The site on the protease production enhancer protein from Candidatus Accumulibacter poses a problem of mixed chemistry. Leucine-rich helices lie beside an asparagine and glycine-containing loops, so a binder has to cover greasy side chains while accommodating the polar groups among them. The binder here is a nanobody (VHH) of 118 residues. All structures and effects on binding described below are inferred by computation, not observed in experiments.

Target sequence: MRQLFLSADARQRDSWREAFPDLMVGYLDAMPANAAITWVLLPAGRDVADLVAKMLPSLAGRPLVILADEPDEELALAALNAGAAGFCNGHAAPVVLQQVATVVGSGGIWIGQGLMKRLLAATARLLGERDTARAAWRSKLTSREQEVALALARGSSNKEIARQFGISERTVKFHVSALFDKLAVRDRLQLSLVVNGVDLGT

Starting nanobody: EVQLVESGGGLVQPGGSLRLSCAASDYILIFASVGWYRQAPGKGREFVAAIFILGDTKYADSVKGRFTISRDNSKNTVYLQMNSLRAEDTAVYYCAARGLGYPRPSYWGQGTQVTVSS

In silico complex, binder last:
């Protein structure tokens, strides 16, 4: 499925083309059919919540990712609260864009580490502490996977986990992928819910 | 399956107050923005108020200062306190929940009637 990139000038960037060689481009008011994900480069000074709200009705439930050249956490929260499935730096490396597409295309959300930590902290406050030693999710995982899952649920990045456990980021990514599969979760927020004892009902 | 149930509607005189409730069947409201919408006869559904995941709120201009949205997480319930009610507030009121990152509300209530009659 093809990727659609919208911007004020309808120009593509080298990193976008490298990530998705068959990408489509258009102006912010263009509505080409049949994109898997619509990516919108936020114009400087534009209210992101308004932009997202204006665009979503024409997407028929397909995901929207906001790109920003000057990203910040409050801008990301505003985009996601308005219904975007992801928020990403407009200058992100091609491999990052492909990772975003994978997560969002699978029905997950893409959010930065800072916002993730805030959401997880709010979740912990609302749900209270739980005794995870007896949770069913632990029995599906190896001891190392359990440690990685708990660190992810606290909001640690892959880089922080790698440093904490003395392993490479590549090894952390492998553990994250494996535990996502074993727990049938699509993103870190769903993982945090499961680790904290919430039944996702799927 | 998640279900949203509105309650608290009824008949009230102009200037009166009502409190609407939107209760969810599980913890979905912790991780969703919850909005109230209303639909008067022969009109389209219009936005009234929303409460977002980290607690920010938004109100339609027509209800600012009169309506207050709030959340009680211990009861998994969102409230709409409606004060200084006017005839034009008469409508069926719906709550809707939109999960973080979803383009449309995933869940809608059945609606509760509010009638403001002089």
């Amino acid at each position: 499925m093809r990727q659609l990139f919208l911007s004020a000038d309808a120009r593509q960037r080298d990193s976008w083309r490298e990530a998705f060689p068959d990408l489509m481009v258009g102006y912010l008011d263009a509505m080409p059919a049949n994109a898997a994900i619509t990516w919108v480069l936020l114009p400087a000074g534009r209210d992101v919540a308004d932009l997202v709200a204006k665009m979503l009705p024409s997407l028929a439930g397909r995901p929207l990712v906001i790109l920003a050249d000057e990203p910040d956490e409050e801008l990301a929260l505003a985009a996601l609260n308005a219904g975007a499935a992801g928020f990403c730096n407009g200058h992100a490396a091609p491999v990052v864009l492909q990772q975003v597409a994978t997560v969002v295309g699978s029905g997950g959300i893409w959010i930065g580490q800072g916002l993730m930590k805030r959401l997880l902290a709010a979740t912990a406050r609302l749900l209270g502490e739980r005794d995870t030693a007896r949770a069913a999710w632990r029995s599906k995982l190896t001891s190392r996977e359990q440690e990685v899952a708990l660190a992810l649920a606290r909001g640690s990045s892959n880089k922080e986990i790698a440093r904490q456990f003395g392993i490479s980021e590549r090894t952390v990514k492998f553990h994250v992928s494996a535990l996502f599969d074993k727990l049938a979760v699509r993103d870190r927020l769903q993982l945090s819910l499961v680790v904290n004892g919430v039944d996702l009902g799927t | 399956e998640v279900q949203l149930v509105e309650s608290g509607g009824g008949l009230v005189q102009p200037g009166g107050s009502l409190r609407l409730s939107c209760a969810a069947s599980d913890y979905i409201l912790i991780f969703a923005s919850v909005g109230w919408y209303r639909q008067a006869p022969g009109k389209g559904r219009e936005f009234v108020a929303a409460i977002f995941i980290l607690g920010d709120t938004k109100y339609a201009d027509s209800v600012k200062g009169r309506f207050t949205i709030s959340r009680d997480n211990s009861k998994n319930t969102v409230y709409l306190q409606m004060n200084s009610l006017r005839a034009e507030d008469t409508a069926v009121y719906y709550c809707a929940a939109r999960g973080l990152g979803y383009p449309r509300p995933s869940y809608w209530g059945q609606g509760t009637q509010v009638t403001v009659s002089s």

Numbering is sequential along each chain and follows no antibody scheme. In the starting model, CDR1 lies against target Thr123, Leu126, Leu127 and Leu193, and CDR2 against Leu77, Asn81 and Leu119. CDR3 reaches a patch that includes target Leu56, Leu80 and Ile109. Each step edits the reference, meaning the best design so far, and is compared with it. Edited residues always belong to the binder.

Step 1 is Arg98Asn in CDR3, where the arginine hydrogen-bonds to the backbone of target Ala82. The design ranks worse. It cannot be placed reliably on the target, so its contacts are unknown, but asparagine may be too short to reach that backbone. The starting design remains the reference.

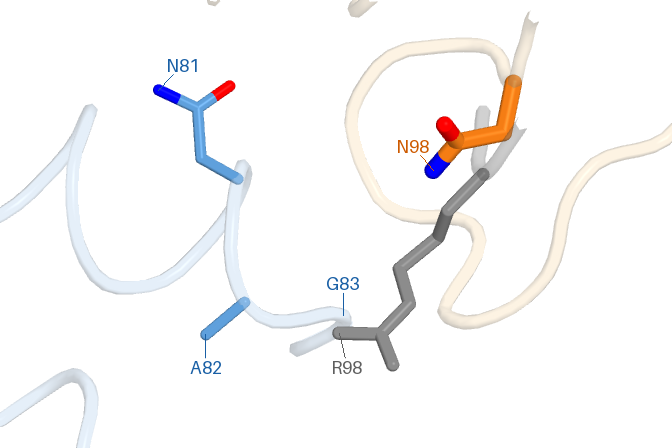
Arg98Asn near target Asn81, Ala82 and Gly83, with the old side chain in gray, the new one in orange and target residues in blue. Throughout, dashed lines are the polar contacts of just the one model drawn; only those that persist from model to model count as bonds in the text.

Step 2, Tyr102Lys, replaces a CDR3 ring that only grazes target Gly83 and Gly107. The edit comes out ahead in the prediction and becomes part of the reference. Lys102 donates a hydrogen bond to the backbone of target Gly107. That bond plausibly outweighs both the nearby positive charge of target Arg186 and the loss of contact between binder Tyr27 and target Leu127.

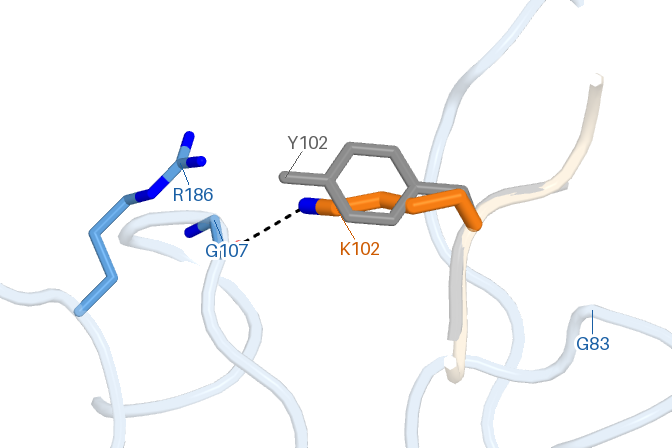
Tyr102Lys with target Gly83, Gly107 and Arg186.

Step 3 combines Phe52Val + Leu100Tyr. Phe52 in CDR2 rests on target Asn81, and Leu100 in CDR3 on target Leu80 and Ile109. The pair ranks worse and is dropped. Val52 still meets Asn81, while Tyr100 touches target Ile109 and Leu189 but leaves Leu80. Binder Ile53 picks up Leu80, and binder Ile30 loses target Thr123. Tyrosine may fit the aliphatic patch poorly, though the smaller residue at 52 could also be responsible.

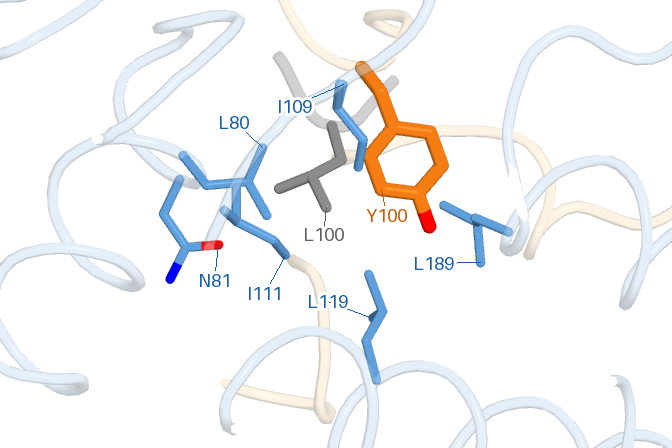
Leu100Tyr among target Leu80, Asn81, Ile109, Ile111, Leu119 and Leu189.

Step 4 returns to Arg98Asn, now with Lys102 present and the arginine still bonded to the backbone of target Ala82. The design comes out behind in the prediction and is not kept. Asn98 finds no lasting partner. Binder Asp26 gains a salt bridge to target Arg130, and binder Phe31 reaches target Leu119, but these apparently do not make up for the arginine.

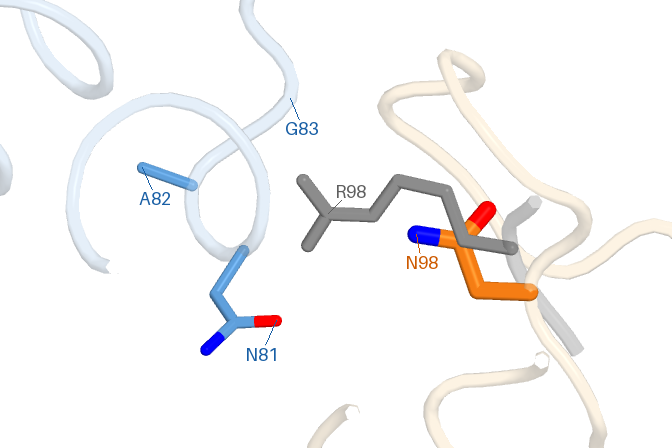
Arg98Asn beside target Asn81, Ala82 and Gly83.

Step 5, Leu100Asn + Pro103Lys, changes the leucine on target Leu80 and Ile109 together with the CDR3 proline on target Leu56. It is predicted to be severely damaging and is discarded. No dependable binding geometry emerges. Polar side chains are probably poor partners for these hydrophobic residues, and removing proline may loosen the loop, but the two effects cannot be separated.

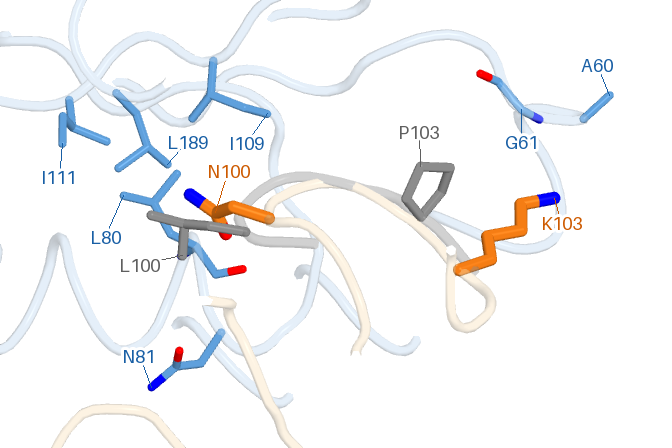
Leu100Asn + Pro103Lys with target residues including Gly61, Leu80, Asn81 and Ile109.

Step 6 is Leu100Met + Gly101Lys. The leucine covers target Leu80 and Ile109, and the glycine forms a backbone-to-backbone hydrogen bond with Leu80. The result ranks worse, so the reference stands. Met100 keeps both partners and adds target Leu189. Lys101 lies against target Ala85 and Ile109 and bonds to the Gly107 backbone, but the bond to Leu80 is gone. Binder Pro103 gains target Pro57, while binder Ile53 loses target Leu119. Glycine's close backbone approach may be worth more than the added contacts, although methionine could share the blame.

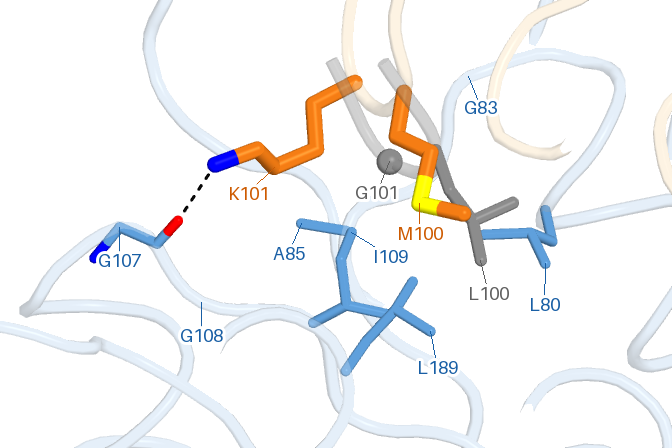
Leu100Met + Gly101Lys with target residues including Leu80, Ala85, Gly107, Ile109 and Leu189.

In step 7, Arg98Ser puts a small hydroxyl side chain in place of the arginine that reaches the backbone of target Ala82. The edit is predicted to be damaging and is left out. Ser98 makes no stable target contact, and binder Ile53 loses target Leu119. Serine and asparagine can both donate hydrogen bonds, which suggests that they lack arginine's length or charge.

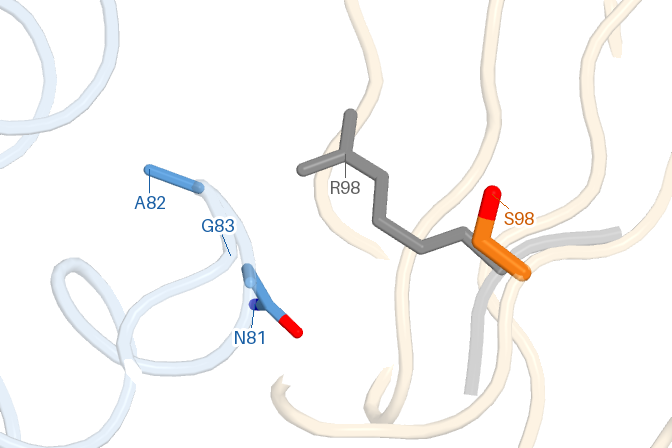
Arg98Ser beside target Asn81, Ala82 and Gly83.

Step 8 is Ile53Glu in CDR2. The isoleucine's backbone bonds to target Asn81, and its side chain leans on target Leu119. The design ranks far worse and is rejected. The model gives no trustworthy placement, but a likely cause is the cost of stripping water from a carboxylate beside the target's leucines.

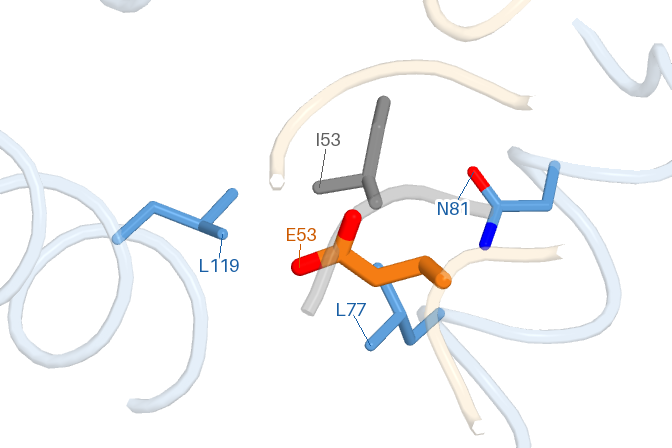
Ile53Glu with target Leu77, Asn81 and Leu119.

Step 9, Asp26Asn, neutralizes a CDR1 residue that has no persistent contact with the target. It is predicted to be tolerated, with no clear gain, and the reference stays. Asn26 is equally unengaged, so this charge seems to matter little. Binder Ile53 loses target Leu119 here too, suggesting that this loss alone does not explain steps 6 and 7.

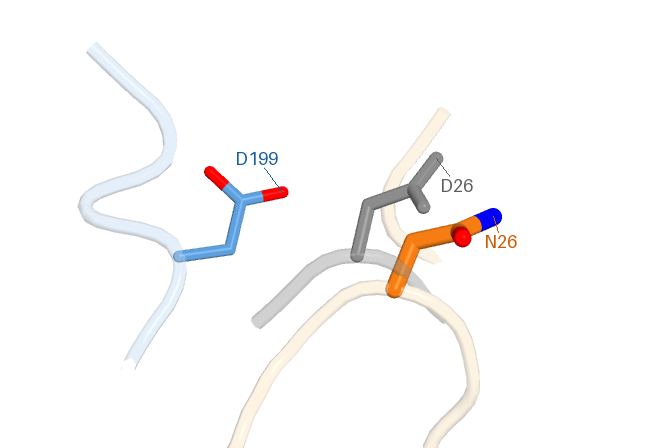
Asp26Asn with target Asp199.

Step 10 makes Ile28Phe in CDR1, where the isoleucine touches target Val198. The two designs rank about level, and isoleucine is retained. Phe28 meets the same valine, while binder Ile53 again slips off target Leu119. The larger ring apparently finds no useful extra surface.

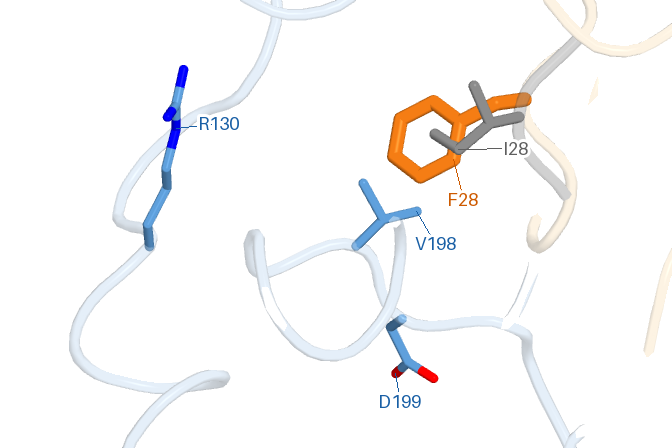
Ile28Phe near target Arg130, Val198 and Asp199.

Step 11, Phe52Tyr, adds a hydroxyl to the ring lying on target Asn81. The prediction is essentially unchanged, and the edit is not adopted. Tyr52 covers the same residue without forming a new hydrogen bond to the target, so the two rings probably do the same job.

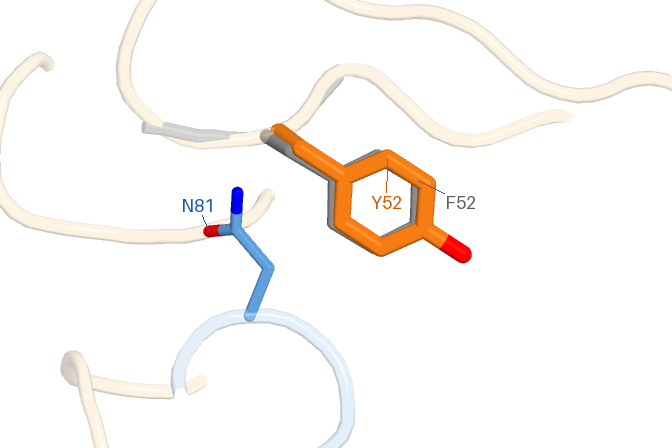
Phe52Tyr against target Asn81.

Step 12 joins Phe31Leu + Gly99Pro. Phe31 in CDR1 contacts target Thr123 and Leu193, whereas Gly99 in CDR3 has no regular target partner. The pair ranks better, and both edits are carried forward. Leu31 keeps only Leu193, Pro99 makes no consistent contact, and binder Arg98 loses its bond to target Ala82, so the contacts do not explain the gain. Proline may restrict the loop to a useful shape, or leucine may fit more easily, but neither is tested alone. The Ala82 bond appears dispensable in this background.

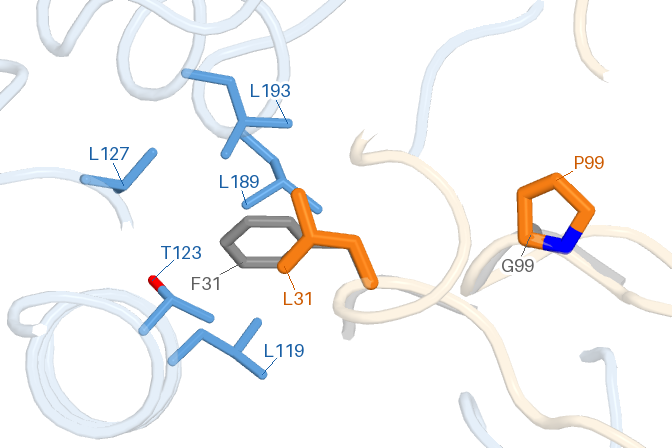
Phe31Leu + Gly99Pro with target Leu119, Thr123, Leu127, Leu189 and Leu193.

Step 13 is Ile30Arg, at a CDR1 position that sits against target Thr123 and Leu126. It comes out behind in the prediction and is set aside. Arg30 still touches Leu126 and bonds to its backbone, but leaves Thr123. Target Asn81 gains a hydrogen bond from binder Asp56 and loses the one with the backbone of binder Ile53. The new bonds seem not to repay the disturbance to both loops.

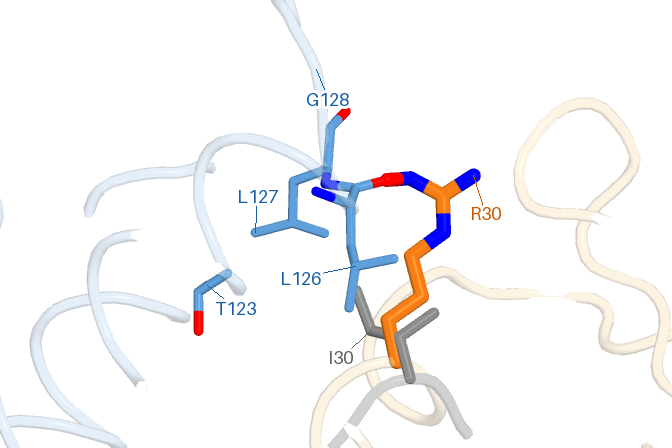
Ile30Arg with target Thr123, Leu126, Leu127 and Gly128.

Step 14, Ile53Val, trims a carbon from the CDR2 residue whose backbone bonds to target Asn81. The edit is predicted to be advantageous and enters the reference. Val53 preserves that bond, binder Ser33 adds another to Asn81, and binder Leu31 extends to target Leu119 and Thr123. Framework Asn73 of the binder loses target Leu126. A smaller side chain that stays hydrophobic, unlike glutamate, may let the neighboring CDR1 settle closer.

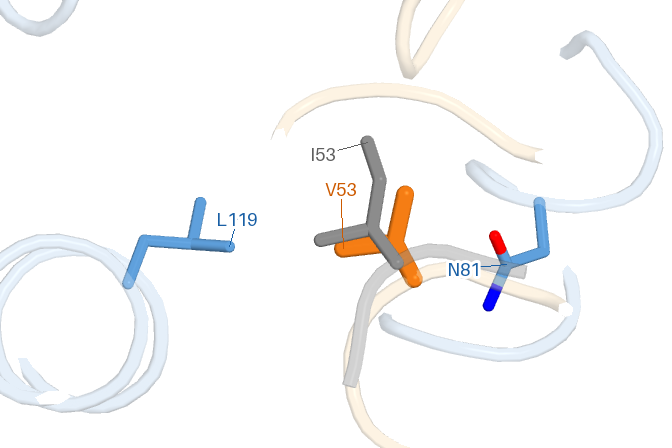
Ile53Val with target Asn81 and Leu119.

Step 15 is Lys102Tyr + Pro103Ala. The lysine bonds to the backbone of target Gly107, and the proline rests on target Leu56. This design ranks worse and is not retained. Ala103 still meets Leu56, but Tyr102 merely brushes target Gly83. Binder Ile30 and Leu31 lose target Thr123, binder Ser33 loses its bond to target Asn81, and binder Ile30 and Asn73 gain target Leu126. Losing the lysine is a plausible cause given step 2, though alanine may contribute.

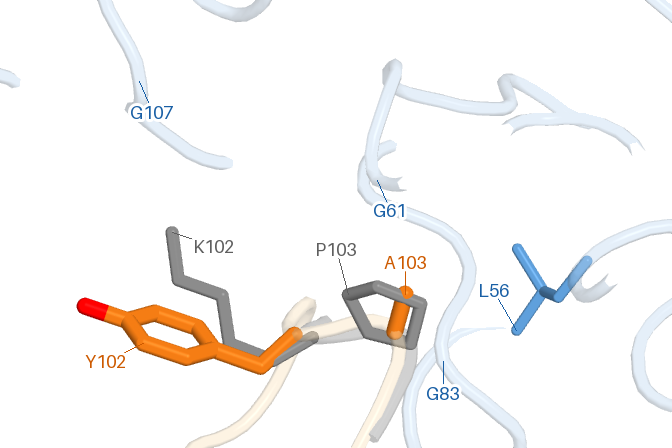
Lys102Tyr + Pro103Ala with target Leu56, Gly61, Gly83 and Gly107.

The best design overall is the reference from step 14, carrying Phe31Leu + Ile53Val + Gly99Pro + Tyr102Lys. It ranks far better than the start, and its interface is predicted with moderate confidence.

Final nanobody: EVQLVESGGGLVQPGGSLRLSCAASDYILILASVGWYRQAPGKGREFVAAIFVLGDTKYADSVKGRFTISRDNSKNTVYLQMNSLRAEDTAVYYCAARPLGKPRPSYWGQGTQVTVSS

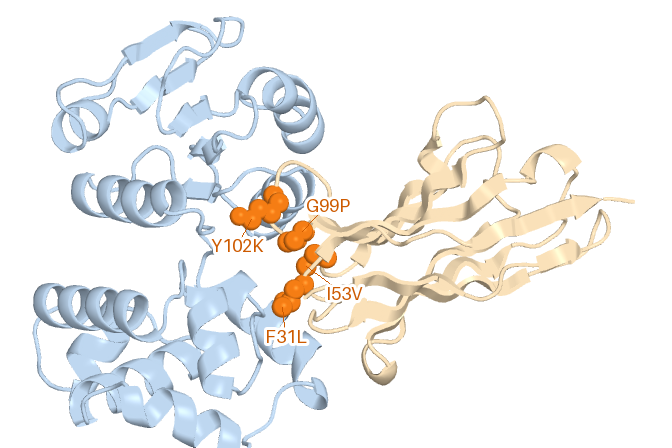
The whole final complex, with the target in pale blue, the binder in pale orange and the side chains that differ from the start as orange spheres.

For this target, the predictions favor mostly aliphatic side chains over the hydrophobic surface. Binder Ile28, Ile30 and Leu31 gather around target Thr123, and binder Leu54 covers target Leu77, Arg118 and Leu119. In CDR3, Leu100 lies on target Leu80, Asn81 and Ile109, and Pro103 on target Leu56. Around target Asn81, the favored binder offers an aromatic ring at 52 and hydrogen bonds from Ser33 and the backbone of a small, hydrophobic Val53. Binder Gly101 and Lys102 bond to the target backbone at Leu80 and Gly107, respectively. Proline at 99 and leucine at 31 are supported only as a pair.

The predictions argue against glutamate at binder position 53, arginine at 30, tyrosine at 102 and short polar replacements for Arg98. Less directly, because the edits come in pairs, they also discourage replacing Leu100, Gly101 or Pro103, especially with polar residues at both 100 and 103. An added hydrogen bond or salt bridge is no guarantee of better predicted binding when existing packing or backbone bonds are given up for it.